# Designing an antibody Fv against a Nostoc VapC toxin

The target is a VapC family toxin of a type II toxin-antitoxin system from an unclassified Nostoc, possibly a single domain of it.

Target (residues written without a prefix): MIGLDTNILVRYLTKDDEKQWMQAAEIIEGGEQCFVANIVLCELVWVLRNKPYQFSREEISNTIDLMLQCGSISVLQIYQMRKKILAPSP

Starting Fv (heavy chain H: and light chain L:, each numbered sequentially): VH: QVQLQQSGPELVRPGVSVKISCKGSGYTFNDYNMHWVKQSHAKSLEWIGVFNTRIGRPNYNQKFKGRATMTVDKSSSTAYMELARLTSEDSAIYYCARDAPRLIGNWAMEYWGQGTSVTVSS VL: DIVLTQSPASLAVSLGQRATISCRASESLSHFSRDLLNWFQQKPGQPPKLLISAASKLASGVPARFIGSGSGTDFSLNIHPVEEDDTAMYFCQQDKGFSPTFGGGTKLEIK

Backbone model:
């Protein structure tokens, strides 16, 4: 299981540089399960919102939604653990 | 109401450059990237590159790198593509195309200009 | 670059029947559990028109008789029922790679 940092995600999502994009793609698409911590998601939103990218709220929301739908990225594990902590005991 | 209006046909000699314009209207020009696509007589489509309008940086297809130059004038909402050292193989229709509102998800080259015919003849 | 191979190069279909156009990619087009394969229609003297994005999402204003399907490396566009207005060239195009690429095109004629 590989933890994705913000830099890997930014390179993959923005395609700023071909070599760095290919390196990120090799990790994300390489077949091993990946996970994204909630703090990395927060940092990603901040990076994409600010210069030079300046993504709109709608664009960021769509990006996050696609990441959450991806079976090779386990963002939901960290989110689901938070929901279990906050939810009333059965 | 999104419209991309391209400059008119070009007839040029081999070895010179041509610069094609693409004026965008009906949308916030700086919010969307501009693609350039070549269509040859065989109907084949080749991507030339994309200009990321927000960042102000182009990404080129390696085949055209060093010959194609993409620029943008934000004040006039106009994108430009210049192709240098033309040969007869560069005779084609050139399109500008705006992507949908993002690099990820349901984006695609959704709006296209009418095309600019470039003819290279001796 | 990702190579897209379309087949057939041309087909003629009777009005009201089904047309099927195939697109095969040299590598998977999967990206965050979506397939980044688009379909375009191009009529003579006109620019390409987006029909379908992300393998199966219908573009705005496009009739539901255009159906995109497939995943991974194998994709198809089905048109049923075929109408006279469907006479055009059809192209697949991928957005997964660093550089987008197009298929060689398929000419559809209504006989």
């Amino acid at each position: 299981m590989i933890g994705l940092d913000t830099n890997i995600l930014v390179r993959y999502l923005t395609k700023d540089d071909e070599k760095q994009w290919m390196q990120a793609a090799e990790i994300i698409e390489g077949g091993e399960q990946c996970f994204v911590a909630n703090i990395v998601l927060c940092e990603l939103v901040w990076v994409l919102r600010n210069k030079p990218y300046q993504f709109s709220r709608e664009e960021i929301s769509n990006t996050i939604d696609l990441m959450l739908q991806c079976g090779s990225i386990s963002v939901l594990q960290i989110y689901q653990m938070r929901k279990k902590i906050l939810a009333p005991s059965p | 109401q999104v419209q991309l209006q391209q400059s008119g046909p070009e007839l040029v000699r081999p070895g010179v450059s041509v610069k094609i314009s693409c004026k965008g209207s009906g949308y916030t020009f700086n919010d969307y990237n501009m693609h350039w696509v070549k269509q040859s007589h065989a109907k084949s489509l080749e991507w030339i590159g994309v200009f990321n309008t927000r960042i102000g940086r182009p990404n080129y297809n390696q085949k055209f790198k060093g010959r194609a130059t993409m620029t943008v004038d934000k004040s006039s909402s106009t994108a430009y593509m210049e192709l240098a050292r033309l040969t007869s193989e560069d005779s084609a229709i050139y399109y500008c195309a705006r992507d949908a509102p993002r690099l990820i998800g349901n984006w695609a080259m959704e709006y296209w200009g009418q095309g600019t015919s470039v003819t290279v003849s001796s | 670059d990702i190579v897209l191979t379309q087949s057939p190069a041309s087909l003629a279909v009777s009005l009201g029947q089904r047309a099927t156009i195939s697109c095969r990619a040299s590598e998977s087009l999967s990206h965050f559990s979506r397939d980044l394969l688009n379909w375009f229609q191009q009529k003579p003297g006109q620019p390409p028109k987006l029909l379908i994005s992300a393998a199966s999402k219908l573009a705005s204003g496009v009739p539901a008789r255009f159906i995109g399907s497939g995943s991974g490396t194998d994709f198809s566009l089905n048109i049923h029922p075929v109408e006279e207005d469907d006479t055009a060239m059809y192209f697949c195009q991928q957005d997964k790679g660093f550089s987008p690429t197009f298929g060689g095109g398929t000419k559809l004629e209504i006989k």

All structures and changes in binding described here are computed, and none has been checked by experiment.

## Candidate 1

What does L:p.Gly97Leu do in CDR-L3?

Prediction: It scores far below the starting design. The glycine backbone hydrogen-bonds to target Lys15, whereas the leucine variant has no reliable docked arrangement. The loop may lack room for a side chain here, or need glycine's flexibility.

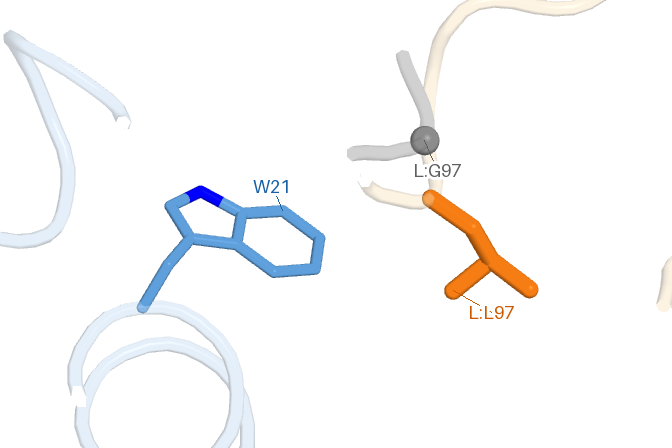
L:p.Gly97Leu near target Trp21, with the old side chain gray, the new one orange and target residues blue. Each close-up shows one of several predicted models, with close polar atoms joined by dashes; the text follows the consensus of the predictions, so the two can differ.

## Candidate 2

How does H:p.Ile104Tyr fare in CDR-H3?

Prediction: Predicted binding is essentially unchanged, so isoleucine stays. Both side chains rest against target Leu13, Thr63 and Leu66, suggesting that this largely nonpolar patch accepts either shape. L:Ser33 gains contact with Leu66, including a hydrogen bond to its backbone, without evident benefit.

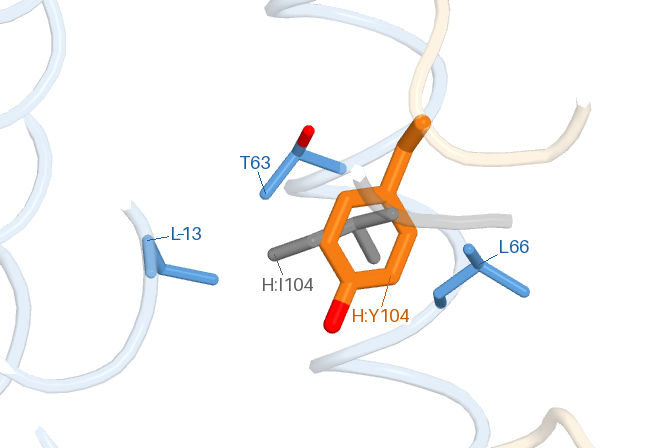
H:p.Ile104Tyr with target Leu13, Thr63 and Leu66.

## Candidate 3

What follows from L:p.Lys96Trp in CDR-L3?

Prediction: The calculation disfavors it. Lysine forms a salt bridge with target Glu29, which uncharged tryptophan cannot reproduce. The variant's placement is uncertain, so lost charge pairing and added bulk are both possible causes.

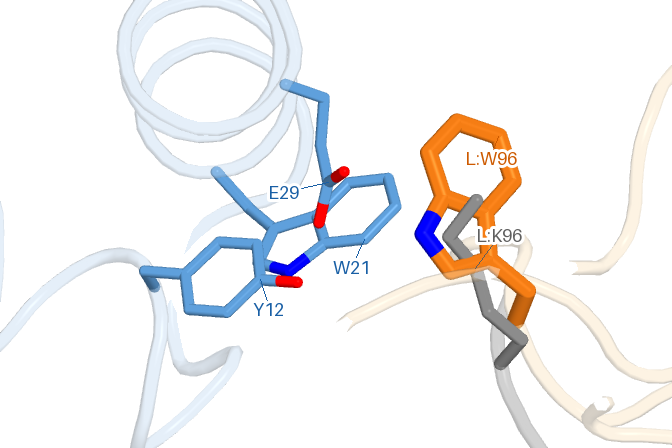
L:p.Lys96Trp with target Tyr12, Trp21 and Glu29.

## Candidate 4

What is the effect of L:p.Phe98Glu in CDR-L3?

Prediction: It is expected to reduce affinity sharply. Phenylalanine lies against target Lys15, Asp17, Glu18 and Trp21, while the variant cannot be placed with confidence. Glutamate removes the ring and would bring negative charge near two acidic residues.

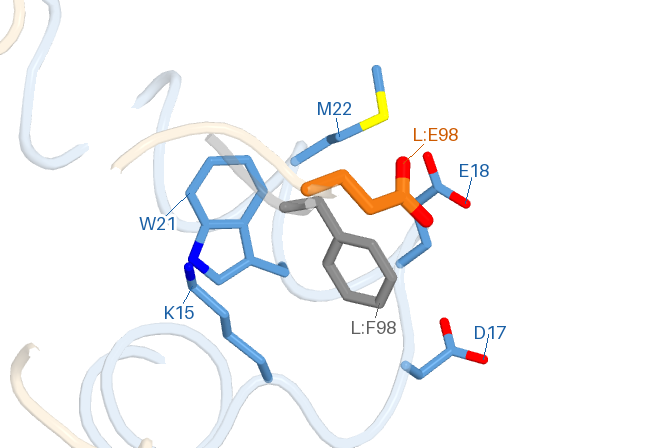
L:p.Phe98Glu, overlaid on the earlier design's pose, with target Lys15, Asp17, Glu18 and Trp21.

## Candidate 5

How does H:p.Arg102Pro in CDR-H3 compare?

Prediction: It scores above the starting design and becomes the running best. Arginine contacts target Phe55 and forms a salt bridge with Glu59; proline instead makes a backbone hydrogen bond to Asn62. H:Leu103 gains packing on Asn62 and Leu66, which H:Ile104 leaves, and H:Arg54 bonds to the backbone of target Gln54. Proline may stiffen the loop in a shape worth more than the salt bridge.

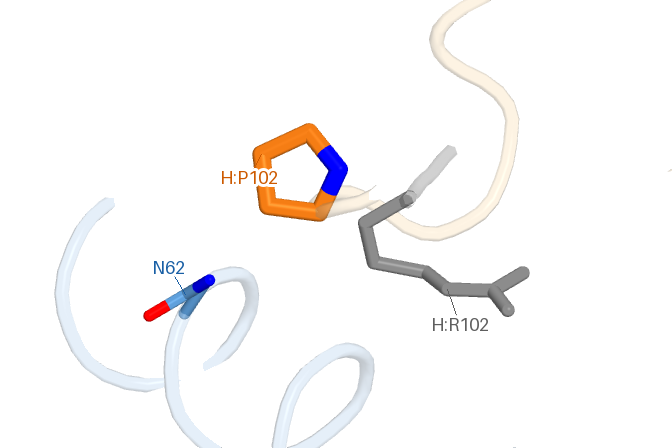
H:p.Arg102Pro with target Asn62, the old binder overlaid on the new pose.

## Candidate 6

What does H:p.Ile55Trp do in CDR-H2?

Prediction: The variant is a poorer predicted binder. Tryptophan keeps isoleucine's contacts with target Pro52 and Tyr53 and adds Asp16. However, H:Pro102 loses its bond to Asn62, and H:Ile104 loses Leu48 and its backbone bond to Thr63. The bulky ring may unseat CDR-H3.

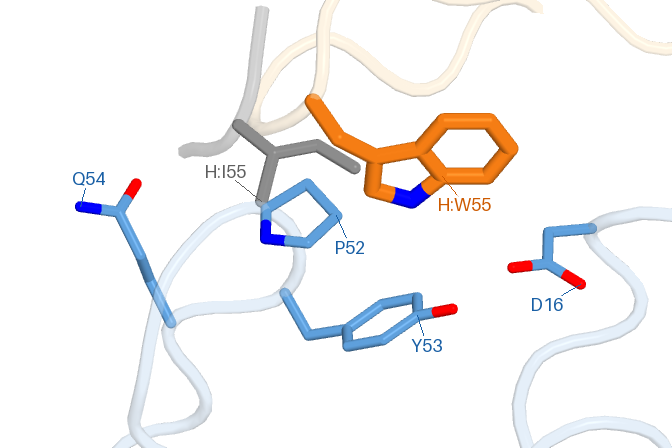
H:p.Ile55Trp with target Asp16, Pro52, Tyr53 and Gln54.

## Candidate 7

How does H:p.Arg54Leu fare in CDR-H2?

Prediction: Predicted binding is reduced. Arginine lies along target Gln54 and Phe55 and hydrogen-bonds to the Gln54 backbone. Leucine only grazes Gln54, probably because it lacks the reach, and its side chain cannot donate that bond.

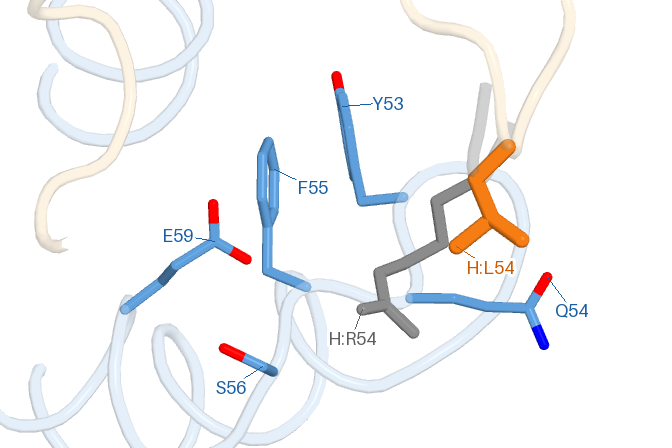
H:p.Arg54Leu with target Gln54, Phe55 and Glu59.

## Candidate 8

What follows from H:p.Ile55Ser in CDR-H2?

Prediction: The calculation favors it, making this the running best. Where isoleucine presses on target Pro52 and Tyr53, serine merely brushes them and Gln54. H:Arg57 gains contact with Pro52, while H:Ile104 loses packing on Thr63. The contacts do not clearly explain the gain, but together with the tryptophan result it suggests that less bulk suits this position.

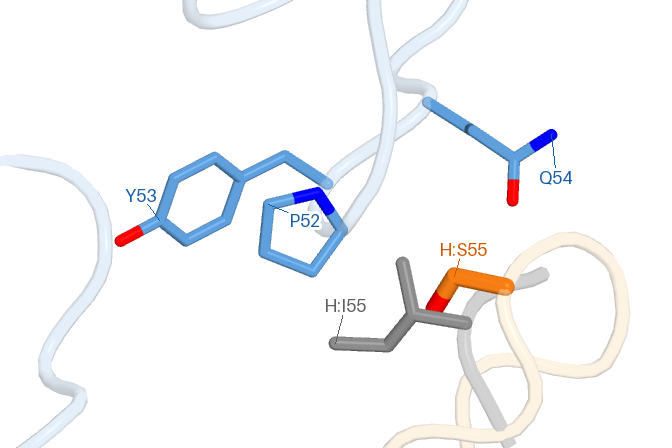
H:p.Ile55Ser with target Pro52, Tyr53 and Gln54.

## Candidate 9

What is the effect of L:p.Phe98Thr in CDR-L3?

Prediction: It scores far below the running best. As with glutamate, no dependable pose emerges. Threonine is neutral, so charge alone cannot explain both results; losing the ring's broad contact with target Trp21 and its neighbors is the likelier shared cause.

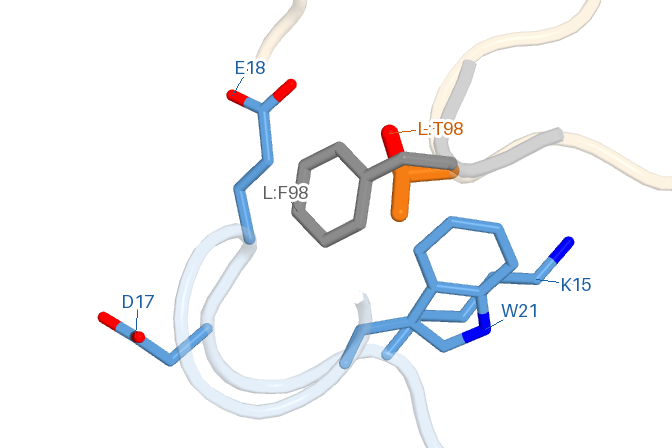
L:p.Phe98Thr, overlaid on the earlier design's pose, with target Lys15, Asp17, Glu18 and Trp21.

## Candidate 10

What happens when H:p.Asn52Gln and H:p.Arg57Val in CDR-H2 join L:p.His31Phe in CDR-L1?

Prediction: The combination is expected to enhance affinity, and all three replacements enter the running best. H:Gln52, like the asparagine, hardly meets the target. H:Val57 gives up arginine's salt bridge with Asp16 and packing on Pro52 and Tyr53, only skimming Pro52. L:Phe31 loses histidine's hydrogen bond to Tyr12 but packs against Tyr12, Leu13 and Leu66. This candidate alone cannot apportion the credit.

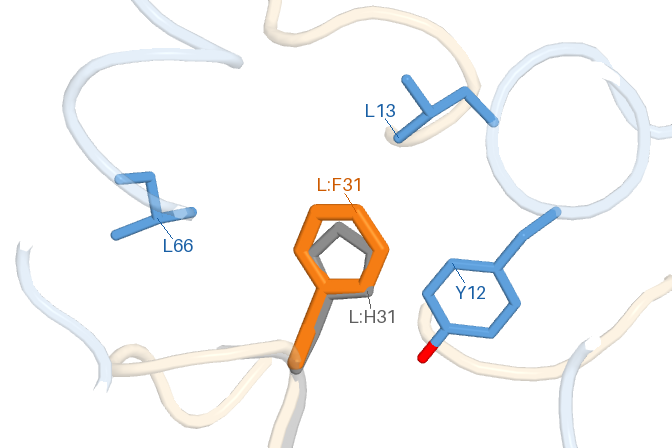
L:p.His31Phe with target Tyr12, Leu13 and Leu66.

## Candidate 11

How do H:p.Leu103Ile in CDR-H3, L:p.Ser30Lys in CDR-L1 and L:p.Phe98Pro in CDR-L3 fare together?

Prediction: The calculation disfavors the set. H:Ile103 retains target Asn62 and Leu66 and adds Thr63. L:Lys30 grazes Tyr12 and Glu29, where serine has no lasting contact. L:Pro98 keeps Glu18 and Trp21 but loses Lys15 and Asp17. L:Lys96 gains Trp21, and L:Asp95 bonds to Lys15 as H:Asn59 lets go of it. Removing the ring is a plausible cause, though it is not isolated here.

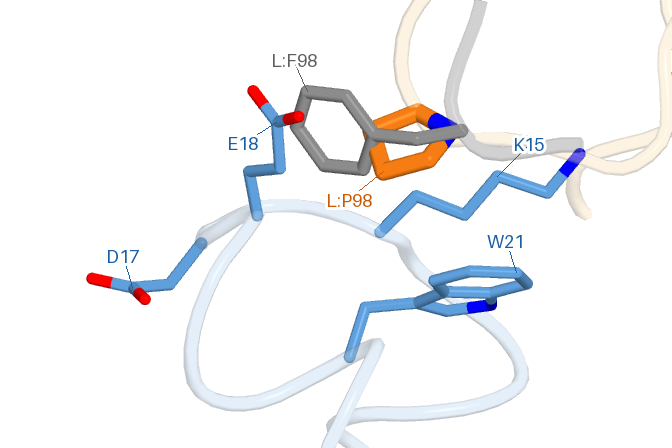
L:p.Phe98Pro with target Lys15, Asp17, Glu18 and Trp21.

## Candidate 12

What does L:p.Arg34Lys do in CDR-L1?

Prediction: It scores about level with the running best, and arginine stays. Both residues lean on target Leu66, presumably through the hydrocarbon stretch they share.

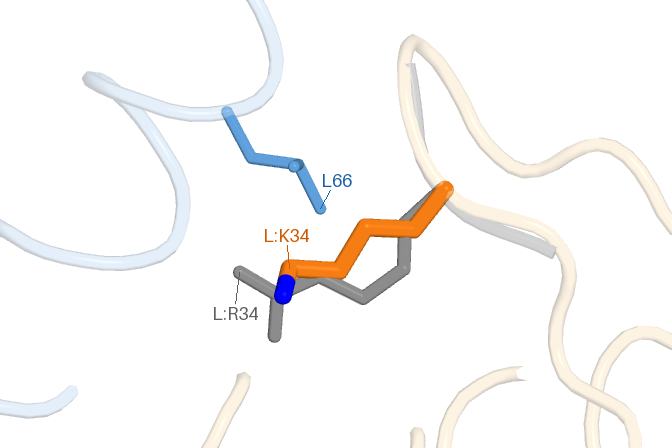
L:p.Arg34Lys with target Leu66.

## Candidate 13

How does H:p.Gly105Ile in CDR-H3 compare?

Prediction: It is expected to reduce affinity. Glycine's backbone hydrogen bond to target Lys15 gives way to isoleucine packing on Leu13 and Lys15, and H:Ile104 loses Leu13. The branched side chain seems to crowd its neighbor.

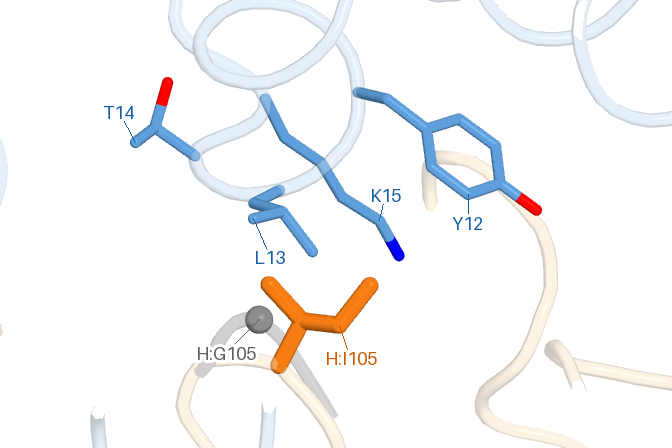
H:p.Gly105Ile with target Leu13 and Lys15.

## Candidate 14

What follows from L:p.Gly97Tyr in CDR-L3?

Prediction: The variant is a much poorer predicted binder. Tyrosine contacts target Trp21, but L:Phe98 no longer does. Both glycine's and H:Asn59's bonds to Lys15 disappear, although L:Asp95 gains one. As with leucine, a large side chain appears to disturb the loop's fit.

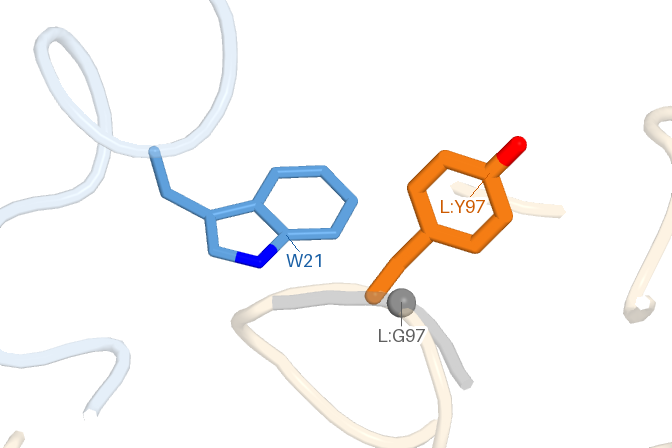
L:p.Gly97Tyr with target Trp21.

## Candidate 15

What is the effect of H:p.Asn106Glu in CDR-H3?

Prediction: The calculation shows no clear preference, so asparagine stays. It only brushes target Lys15, and glutamate forms no persistent contact. H:Gly105 loses its backbone bond to Lys15 at little apparent cost, suggesting that this bond alone does not explain the H:p.Gly105Ile result.

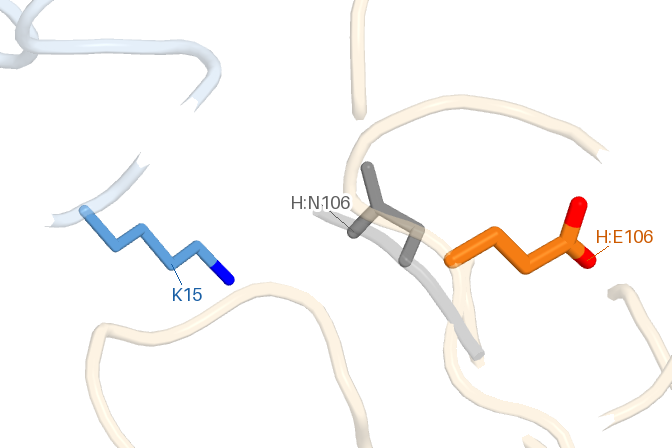
H:p.Asn106Glu with target Lys15.

## Candidate 16

How does L:p.Ser33Phe fare in CDR-L1?

Prediction: Predicted binding is greatly reduced. Serine nestles against target Gln69 and hydrogen-bonds to it. Phenylalanine contacts Gln69 and Cys70 but loses the bond, so this spot probably suits a small polar residue.

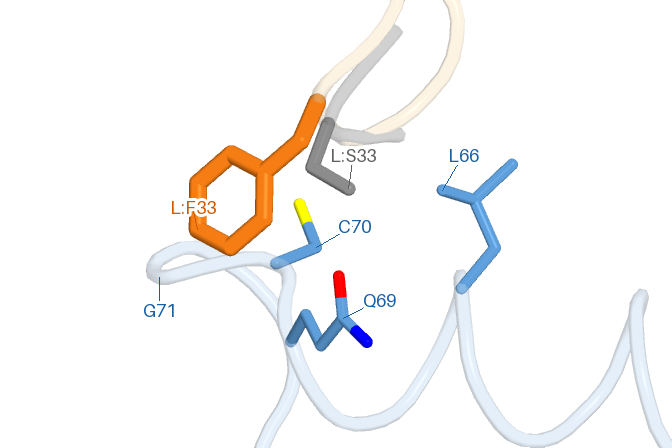
L:p.Ser33Phe with target Leu66, Gln69 and Cys70.

## Candidate 17

What does L:p.Phe31His do in CDR-L1?

Prediction: It scores below the running best. Histidine regains the hydrogen bond to target Tyr12 but loses Leu13 and Leu66. This reversal isolates one replacement from candidate 10 and supports a contribution from phenylalanine, likely through wider nonpolar packing.

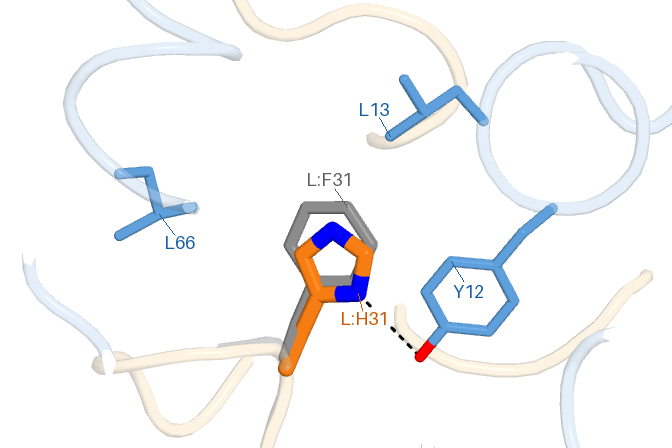
L:p.Phe31His with target Tyr12, Leu13 and Leu66.

## What the predictions favor

The overall best is candidate 10, carrying H:p.Asn52Gln, H:p.Ile55Ser, H:p.Arg57Val, H:p.Arg102Pro and L:p.His31Phe. It is a far better predicted binder than the starting design, and its interface is modelled with confidence.

Final Fv: VH: QVQLQQSGPELVRPGVSVKISCKGSGYTFNDYNMHWVKQSHAKSLEWIGVFQTRSGVPNYNQKFKGRATMTVDKSSSTAYMELARLTSEDSAIYYCARDAPPLIGNWAMEYWGQGTSVTVSS VL: DIVLTQSPASLAVSLGQRATISCRASESLSFFSRDLLNWFQQKPGQPPKLLISAASKLASGVPARFIGSGSGTDFSLNIHPVEEDDTAMYFCQQDKGFSPTFGGGTKLEIK

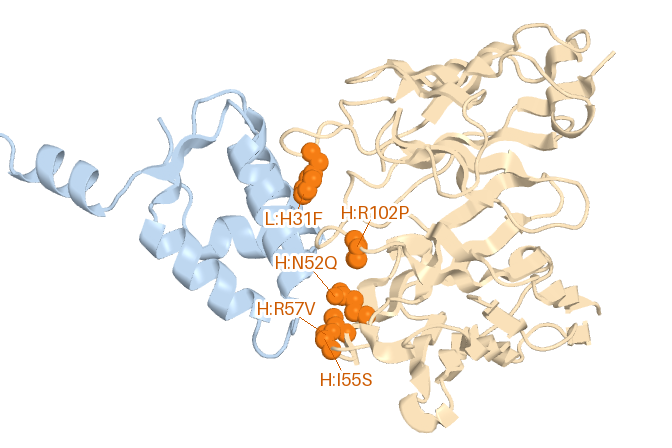
The whole final complex, with the target pale blue, the binder pale orange and side chains that differ from the start as orange spheres.

The predictions favor hydrophobic side chains on the target's helical surface around Tyr12, Leu13, Thr63 and Leu66, supplied by L:Phe31, L:Phe32, H:Leu103 and H:Ile104. They also favor proline at H:102 and a small residue at H:55.

Around target Lys15 and Trp21, the preferred arrangement is the aromatic ring of L:Phe98, glycines at L:97 and H:105, and hydrogen bonds involving backbone atoms. The other polar partners are L:Ser33 with Gln69, L:Lys96 with Glu29, and H:Arg54, which forms a salt bridge with Glu59 in the final model.

The calculations argue against removing the L:Phe98 ring, trading L:Lys96 or H:Arg54 for hydrophobic residues, and adding bulk at either glycine, L:33 or H:55, even when the larger side chain touches more of the target.